Nanobody designs against human PTPN20

The target was human tyrosine-protein phosphatase non-receptor type 20 (PTPN20).

Target sequence: IMQEFMALELKNLPGEFNSGNQPSNREKNRYRDILPYDSTRVPLGKSKDYINASYIRIVNCGEEYFYIATQGPLLSTIDDFWQMVLENNSNVIAMITREIEGGIIKCYHYWPISLKKPLELKHFRVFLENYQILQYFIIRMFQVVEKSTGTSHSVKQLQFTKWPDHGTPASADSFIKYIRYARKSHLTGPMVVHCSAGIGRTGVFLCVDVVFCAIVKNCSFNIMDIVAQMREQRSGMVQTKEQYHFCYDIVLEV

Starting nanobody, numbered sequentially along the chain: EVQLVESGGGVVQPGGSLRLSCAASGFTVSSYELYWYRQAAGIERELIASITSGGSTNYVDSVKGRFTISRDNSENTMYLQMNSLRAEDTGLYYCVKGYRSYYDSRYHLDYWGQGTLVTVSS

Structure prediction before any mutation:
């Protein structure tokens, strides 16, 4: 496991970050050094505007699993985030962070606070239709309406609230239930997955989701290969050796 | 496109108070770590106060209990309330925007304002 992670860390991947490094886009990034590759970044609209997000396609046993890995939205990028979700027809958002951890905003509160008042954005109106608070995650159902067309989309957000400030969860059971629920909820478009930077916890989620799908289909899988594919499409996916080890821990419990 | 414009400096007697303002444009103050630095004549710039994106504050010992850093997200403005001013508080006060690196544990100082002068004299 450790030798596999070291081999992934030593791999020299070609790729450019020109769009994220443009002066006009620098303030759209939560972290200056976590950027999408130009080749796999998610474009916004016809002008192909910038958001810190990457398409991830993982192939295993002839099956393709499609995701968007992204940072936790900034206050200034909330509109862009919802535009990305709608333009890609995504119906599931997996949020693997609390809004504030250790006194630092990890992700802005990009959704409506209450059932009574929608979130008013420049081009969209987001309604919270219902929510359910479970022991380890919160389920929120949204209706998102594009103001100019009246077109509406249903989006389910699943916020995992029990990832510790440091390290990985002591028990895999709650995270397993979370991932399975997210996969069960998926209907359309790529699953949008984010934490704070969109590489660590997000990478663990994607890896484990692919493995679970492989197990259901009685298919082989290789965690190192899955992580290698992800890293080709968004730099640094599965950030630490502890997170990499956790991917194996989860698989062993299943 | 990022700009930081300080104001509120001036001449004040010892024991007096001033409130400095830093109007920000080109970024959202709630998304970044922000700092006040000061520079007295013949001395290097020194950090005096900071506020994290989550609102946690930190102060150098010489200003603790006298200075308060805060921000108003609706006005996109940071403040430094300075009370019980002393002659040694005289200097040019800078508003500074930080930039967070994911892999580096150190703060990165990105943009600096032009500074506002505070003079404490009788």
């Amino acid at each position: 496991i450790m030798q596999e992670f070291m081999a992934l860390e030593l791999k020299n991947l070609p790729g450019e970050f020109n769009s994220g490094n443009q002066p006009s886009n620098r303030e759209k990034n939560r972290y200056r050094d976590i950027l999408p590759y130009d080749s796999t970044r998610v474009p916004l609209g016809k002008s192909k505007d910038y958001i810190n997000a990457s398409y991830i396609r993982i192939v295993n046993c002839g099956e393709e699993y499609f995701y968007i890995a992204t940072q936790g939205p900034l206050l200034s990028t909330i509109d862009d985030f919802w535009q990305m979700v709608l333009e890609n027809n995504s119906n599931v958002i997996a949020m693997i962070t609390r809004e504030i951890e250790g006194g630092i905003i990890k992700c802005y509160h990009y959704w409506p606070i209450s059932l009574k008042k929608p979130l008013e954005l420049k081009h969209f109106r987001v309604f919270l239709e219902n929510y359910q608070i479970l022991q380890y995650f919160i389920i929120r159902m949204f209706q998102v309406v594009e103001k100019s067309t009246g077109t509406s989309h249903s989006v389910k957000q699943l916020q995992f609230t029990k990832w510790p400030d440091h390290g990985t969860p002591a028990s895999a059971d709650s995270f397993i239930k979370y991932i399975r629920y997210a996969r069960k909820s998926h209907l359309t478009g790529p699953m949008v997955v984010h934490c704070s930077a969109g590489i660590g916890r997000t990478g663990v989620f994607l890896c484990v989701d692919v493995v679970f799908c492989a197990i259901v289909k009685n298919c082989s899988f290789n965690i190192m290969d899955i992580v290698a594919q992800m890293r080709e499409q968004r730099s640094g996916m599965v950030q630490t050796k502890e997170q990499y080890h956790f991917c194996y821990d989860i698989v062993l419990e299943v | 496109e990022v700009q930081l414009v300080e104001s509120g400096g001036g001449v004040v007697q010892p024991g007096g108070s001033l409130r400095l303002s830093c109007a920000a444009s080109g970024f959202t103050v709630s998304s970044y770590e922000l700092y006040w630095y000061r520079q007295a004549a013949g001395i290097e710039r020194e950090l005096i106060a900071s506020i994290t994106s989550g609102g946690s504050t930190n102060y150098v010992d010489s200003v603790k209990g006298r200075f308060t850093i805060s921000r108003d997200n609706s006005e996109n403005t940071m403040y430094l309330q300075m009370n019980s001013l002393r002659a040694e508080d005289t200097g040019l006060y800078y508003c500074v925007k930080g930039y967070r690196s994911y892999y580096d544990s150190r703060y990165h100082l990105d943009y600096w304002g032009q500074g506002t002068l505070v003079t404490v004299s009788s």

All structures and binding effects described here were computed, not measured, and remain predictions however reasonable they look.

The first design made the replacement Y103→K in the binder's CDR3, and predicted affinity stayed about level with the starting baseline. Neither sequence could be placed on the target with confidence, so the exchange of an aromatic ring for a flexible positive side chain could not be read from contacts. Tyrosine was retained.

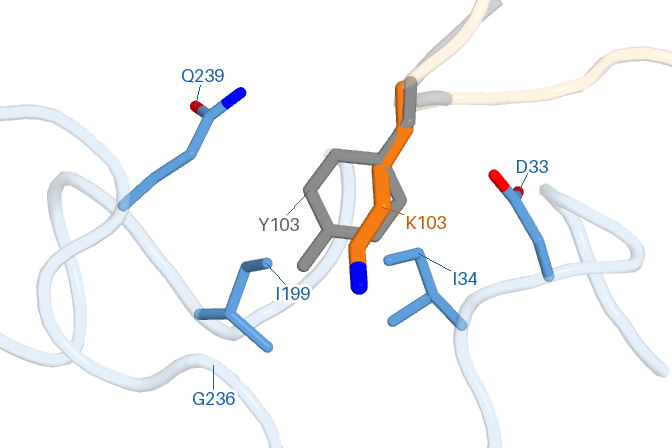
Binder Y103→K with target D33, I34, I199, G236 and Q239; the old side chain is gray, the new one orange and the target's residues blue. Throughout, dashed lines are the polar contacts of just the one model drawn; the text counts only contacts that most of the models share.

The next design combined V29→F and S30→Y in CDR1 with H108→Y in CDR3. By the model, it was probably less likely to bind. The larger aromatic side chains left the binding position unresolved, and none was kept.

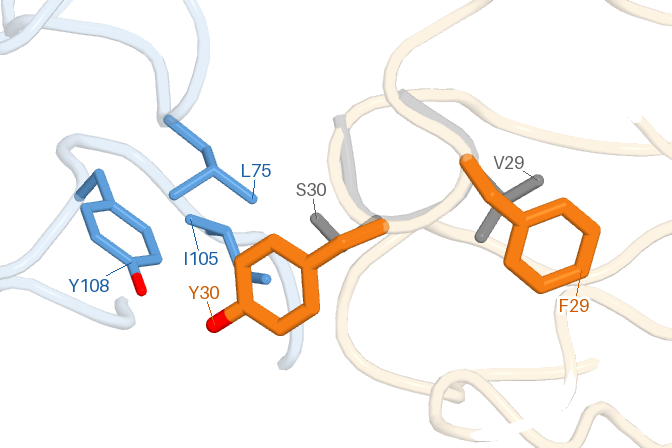
Binder S30→Y and V29→F with target L75, I105 and Y108.

With S105→E and R106→T in CDR3, predicted affinity fell. Together these replacements made the loop more negative, but there was no dependable structure to connect that to the loss. The starting sequence remained the baseline.

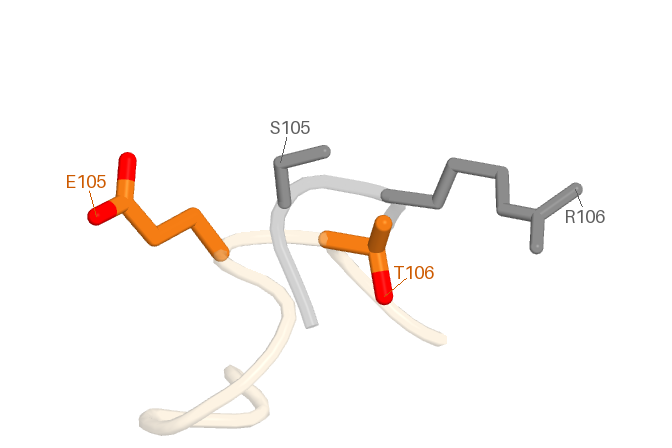
Binder S105→E and R106→T, with no target residue near enough to draw.

Tried alone, H108→Y in CDR3 made little difference to predicted affinity and was dropped. The binder still had no settled placement. This result suggested that the probable loss in the earlier aromatic combination involved its CDR1 replacements.

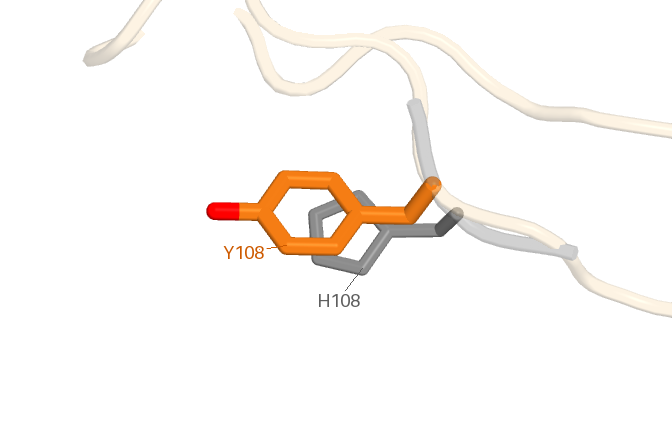
Binder H108→Y, with no target residue within drawing range.

G54→H in CDR2 left the binder about as likely to bind, by the model. Putting an imidazole ring where there had been no side chain produced no reliable arrangement on the target, and the baseline was unchanged.

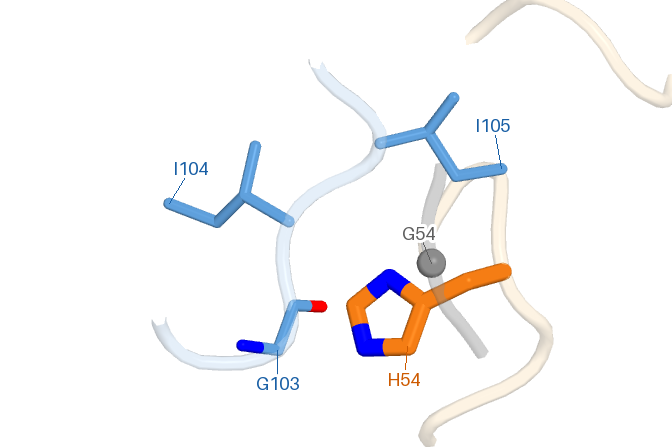
Binder G54→H with target G103, I104 and I105.

The replacement S31→E in CDR1 improved the modelled interface, and the binder could now be placed with confidence. Binder E31 lay against target L74 and L75, hydrogen bonding to the backbone of L75 and S76 and to the S76 side chain. Glutamate reaches farther than serine, and its carboxylate accepts hydrogen bonds from both backbone amides and hydroxyls, which plausibly anchored CDR1 on this target loop. This design became the baseline.

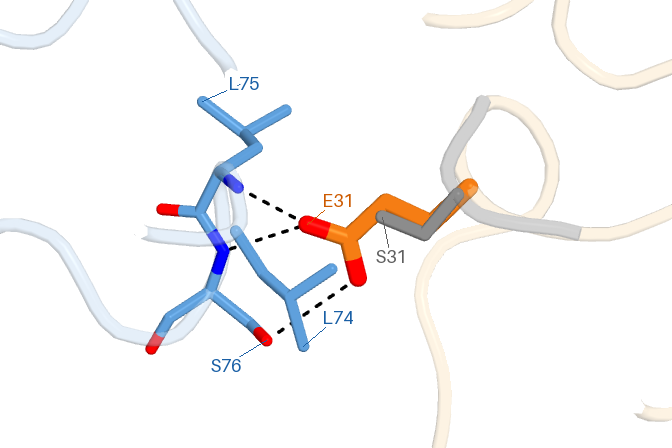
Binder S31→E with target L74, L75 and S76.

A design carrying S30→R in CDR1, V60→A in the framework and S105→E in CDR3 left predicted affinity essentially unchanged. None of the original residues had held a lasting contact. The new arginine only grazed target Y108, and the other two positions still did not engage the target. The replacements were set aside.

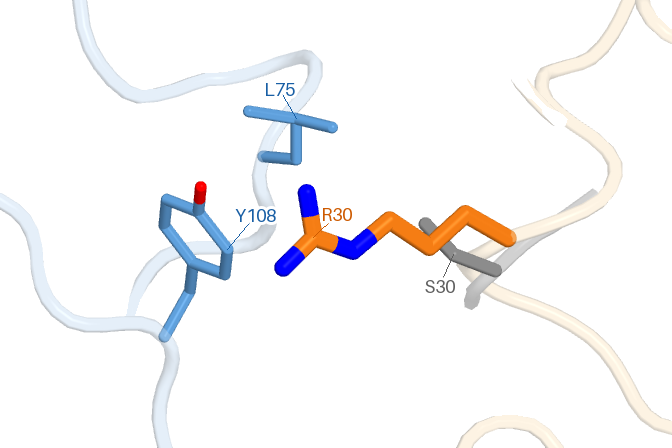
Binder S30→R with target L75 and Y108.

When E31→S in CDR1 was paired with D104→G in CDR3, predicted affinity fell sharply. The glutamate's hold on target L74, L75 and S76 disappeared, along with any trustworthy placement of the binder. Binder D104 had made no stable contact, so reversing the earlier gain was the likelier cause, although glycine might also have loosened CDR3. The baseline kept E31 and D104.

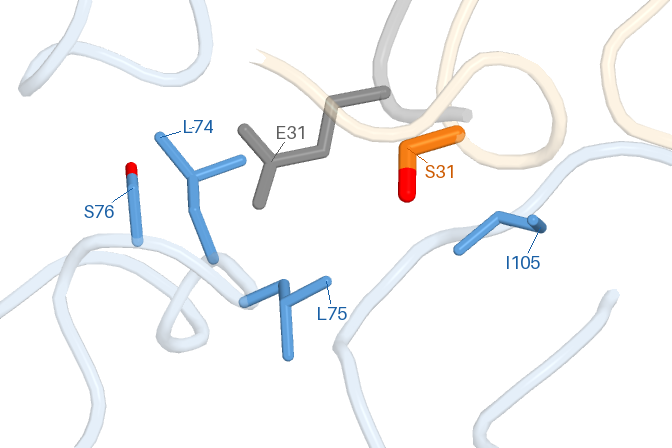
Binder E31→S with target L74, L75, S76 and I105.

With Y99→W in CDR3, the modelled interface probably deteriorated. Tyrosine had rested on target R32, while tryptophan also reached target R26 and Y31 and hydrogen bonded to the N29 backbone. CDR1 gained contacts with target Y108 as well. However, binder K97 lost its salt bridge to target E27, even as an unfavorable approach of binder D110 to E27 was relieved. The larger ring may have shifted the binder at a cost its new contacts did not repay. Y99 stayed.

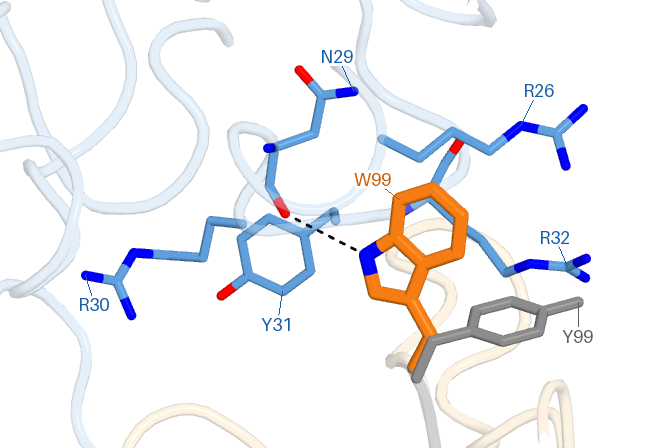
Binder Y99→W with target R26, N29, R30, Y31 and R32.

S30→L in CDR1 and S101→T in CDR3 together raised predicted affinity. Leucine brushed target L75 and Y108, where serine had made no persistent contact. At binder position 101, a hydrogen bond to target D33 gave way to packing against the same residue. Added nonpolar contact may have helped, but neither replacement was isolated. Both entered the baseline.

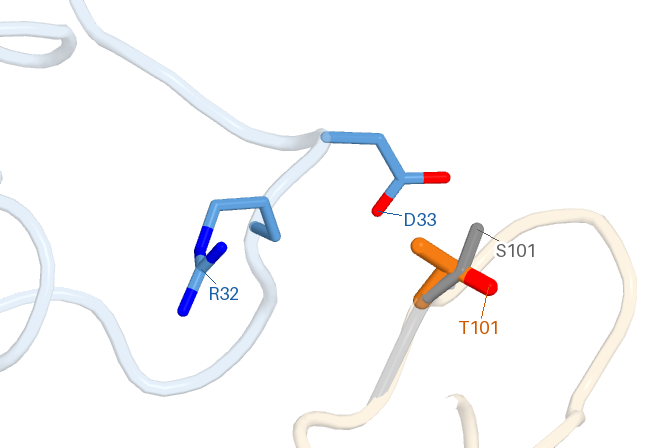
Binder S101→T with target R32 and D33.

After L30→Y in CDR1 and S53→G in CDR2, the modelled interface was about as good as before. Tyrosine sat more fully against target L75 and Y108 than leucine had, and glycine, like serine, only skimmed target I105. Binder E31 traded packing on target L74 for S76, and binder Y32 met target E27, but binder R100 came near the similarly charged target R30. These changes may have cancelled out, and the baseline stood.

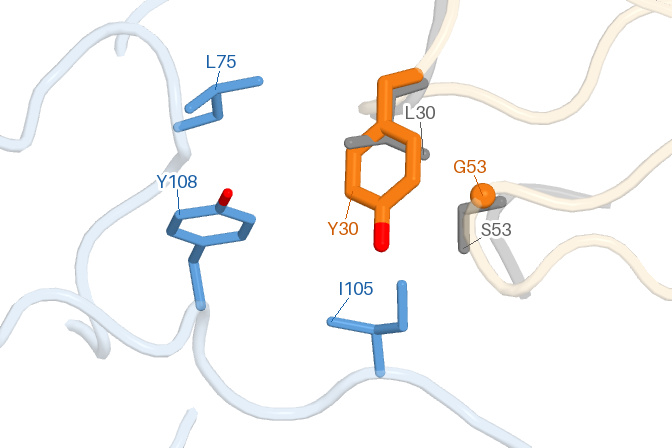
Binder L30→Y and S53→G with target L75, I105 and Y108.

The next design joined S53→D in CDR2, V60→A in the framework and T101→S in CDR3, and was more likely to bind, by the model. Binder S101 recovered its hydrogen bond to target D33, and the backbone of binder L30 gained one to target Y108. Position 53 remained in light contact with target I105, while position 60 made no lasting contact. Serine's small hydroxyl side chain seemed well suited to the target carboxylate, but the opposite exchange had also been part of a gain, so it could not be given the credit. All three were carried forward.

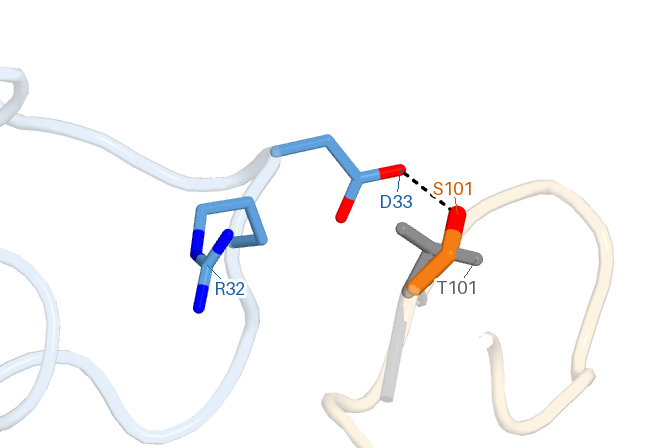
Binder T101→S with target R32 and D33.

A broader design introduced G54→S in CDR2 with S105→E, Y107→W, H108→E and Y111→H in CDR3. The modelled interface improved. Where glycine had only grazed target I105, binder S54 settled against it and hydrogen bonded to the backbone of target G103. Binder E108 formed a salt bridge with target R32, which histidine had not engaged. Binder positions 105 and 107 stayed out of regular contact, and H111 kept a faint touch on target R26 but not E27.

Nearby, binder Y99 gained packing and a hydrogen bond to the backbone at target R26, and binder K97 drew against target E27 and away from the positive R32. Binder D110 lost its salt bridge to target R32, and binder Y32 lost a hydrogen bond to target E27. The new polar contacts offered a plausible explanation, though no single replacement was shown to be responsible. The whole set became the baseline.

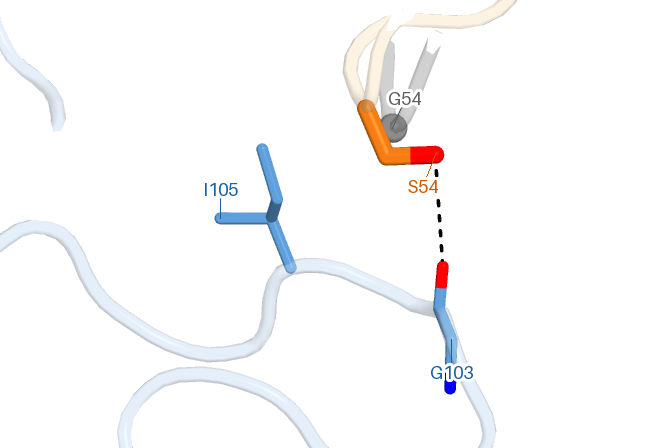
Binder G54→S with target G103 and I105.

With L30→T in CDR1 and E108→Y in CDR3, predicted affinity held about steady. Threonine touched target L75 as lightly as leucine had. Tyrosine gave up the salt bridge to target R32, and binder Y99 lost its contacts with target R26 and N29. Binder D110 paired with target R32 again, suggesting that another acidic residue could stand in for E108. Neither replacement was adopted.

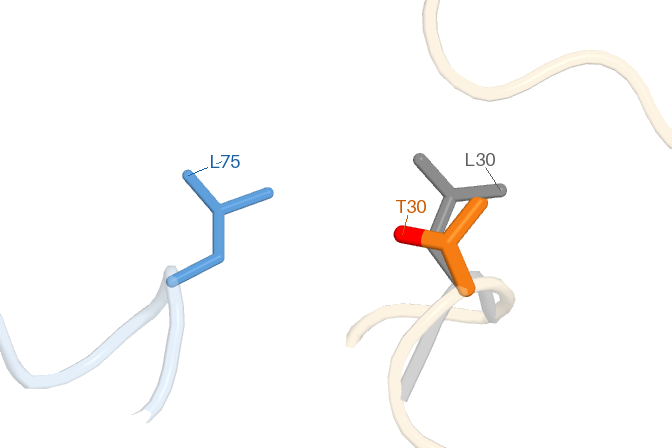
Binder L30→T with target L75.

G26→Y in CDR1 and S54→V in CDR2 brought no clear change in the modelled likelihood of binding. Binder position 26 remained at the fringe of target E27. Valine preserved the packing on target I105 but, lacking a hydroxyl, lost the hydrogen bond to the target G103 backbone. A new salt bridge from binder D104 to target R32 may have offset this and some packing lost elsewhere. The baseline was retained.

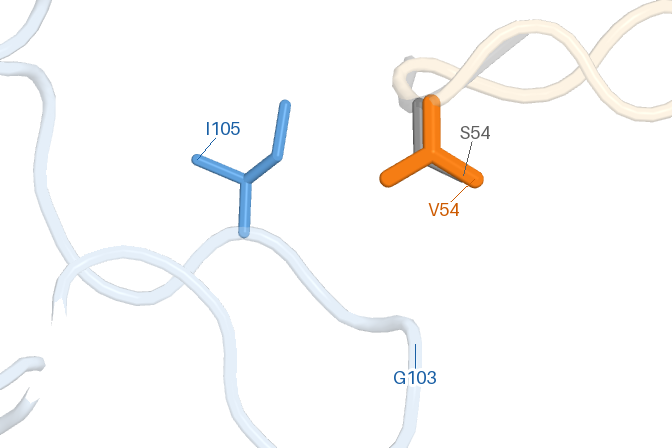
Binder S54→V with target G103 and I105.

Pairing S54→R in CDR2 with S101→T in CDR3 left predicted affinity about where it was. Arginine extended across target I100, G103 and I105 and kept the hydrogen bond to the G103 backbone. Threonine lost serine's hydrogen bond to target D33 and packing on R32, making only glancing contact with target Y31 and D33. Binder E31 and Y99 also lost contacts. A gain in CDR2 could have masked these losses, or both replacements could have been nearly neutral. Neither was kept.

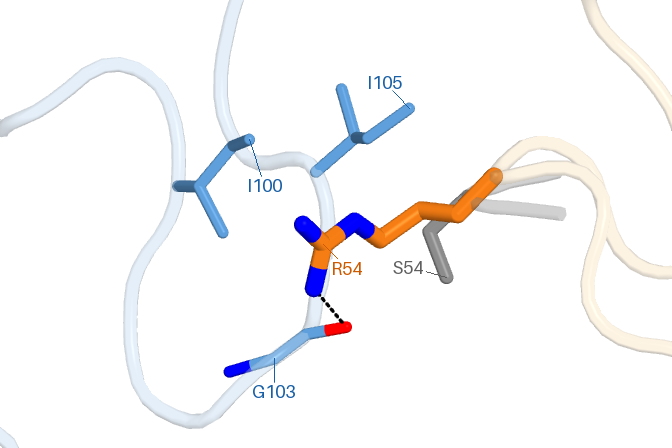
Binder S54→R with target I100, G103 and I105.

Another design placed V29→I and E33→H in CDR1 alongside S101→T in CDR3, and the modelled interface neither clearly improved nor deteriorated. Binder positions 29 and 33 had no sustained target contact before or after. Threonine again lost the hydrogen bond to target D33, while binder L30 closed on target Y108 and binder D110 paired with target R32. The serine's hydrogen bond thus appeared dispensable in this setting. The baseline did not change.

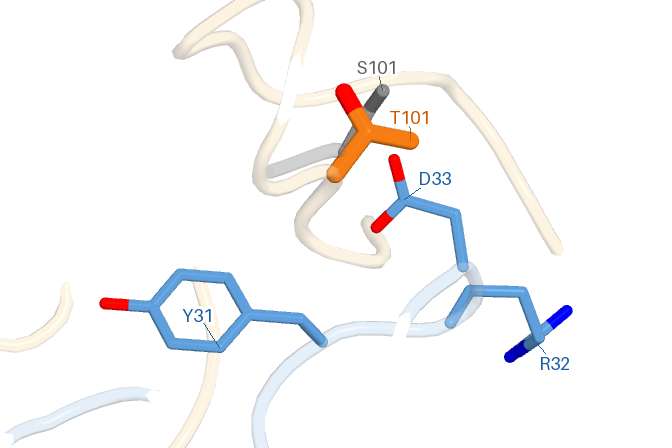
Binder S101→T with target Y31, R32 and D33.

V29→F in CDR1 with E108→H in CDR3 made the design much less likely to bind, by the model. Histidine lost the salt bridge to target R32. Phenylalanine, like valine, did not engage the target, yet CDR1 rearranged: binder T28 took up contacts with target L75 and S76, while binder E31 lost its L75 packing and S76 hydrogen bonds and paired with target R30.

Because earlier baselines had carried H108, and losing E108 had once been tolerated, the bulky F29 was a plausible cause through displacement of the E31 anchor. It had also appeared in an earlier probable loss, but was never tried alone. Both replacements were discarded.

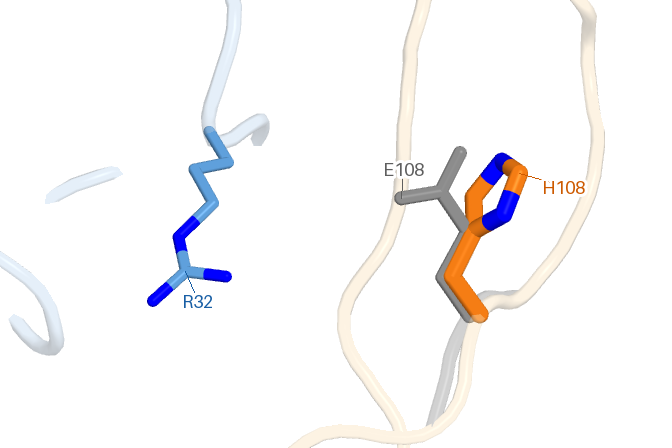
Binder E108→H with target R32.

The best design overall was the baseline established by G54→S, S105→E, Y107→W, H108→E and Y111→H. It also carried S30→L, S31→E, S53→D and V60→A, with position 101 back at serine. Its predicted affinity was far above that of the start, and its interface was modelled with confidence.

Final sequence: EVQLVESGGGVVQPGGSLRLSCAASGFTVLEYELYWYRQAAGIERELIASITDSGSTNYADSVKGRFTISRDNSENTMYLQMNSLRAEDTGLYYCVKGYRSYYDERWELDHWGQGTLVTVSS

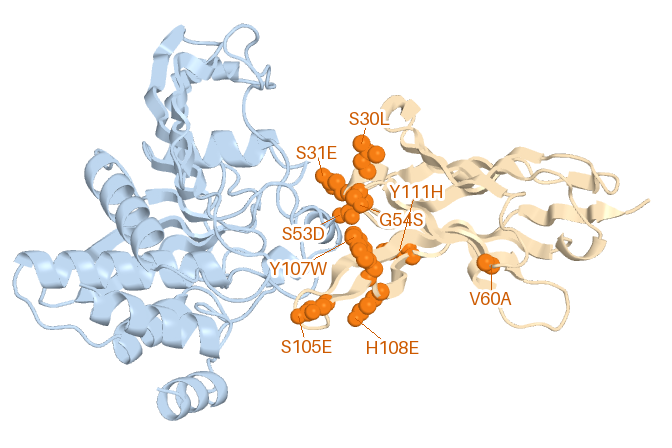
The whole final complex, with the target pale blue, the binder pale orange and side chains that differ from the start shown as orange spheres.

For this target, the predictions most clearly favored glutamate at binder position 31, accepting hydrogen bonds from the target loop at L75 and S76. It was the only replacement that raised predicted affinity on its own. Around target E27, the favored design packed binder V2, F27 and Y32 and supplied a positive partner in K97.

CDR3 carried much of the remaining interface. Binder Y99 lay against target R26 and R32, and binder R100 paired backbone to backbone with target R32. Binder Y102 contacted target Y31, I34, A197, I199 and Q239, while binder Y103 covered target D33 and I34. These contacts argued for keeping the tyrosines, although Y102 was never varied and Y103 was changed only before the binder had a reliable placement.

More tentatively, the predictions favored a small hydroxyl side chain at binder position 101 beside target D33, and an acidic CDR3 residue, such as E108 or D110, within reach of target R32. Binder position 54 suited a side chain able to rest on target I105, with serine, valine and arginine all accommodated, and position 30 was similarly permissive. The changes to avoid, by the model, were removing or displacing binder E31, probably enlarging Y99 to tryptophan, and possibly putting phenylalanine at position 29. The pair S105→E and R106→T was also disfavored, though E105 was tolerated in other combinations.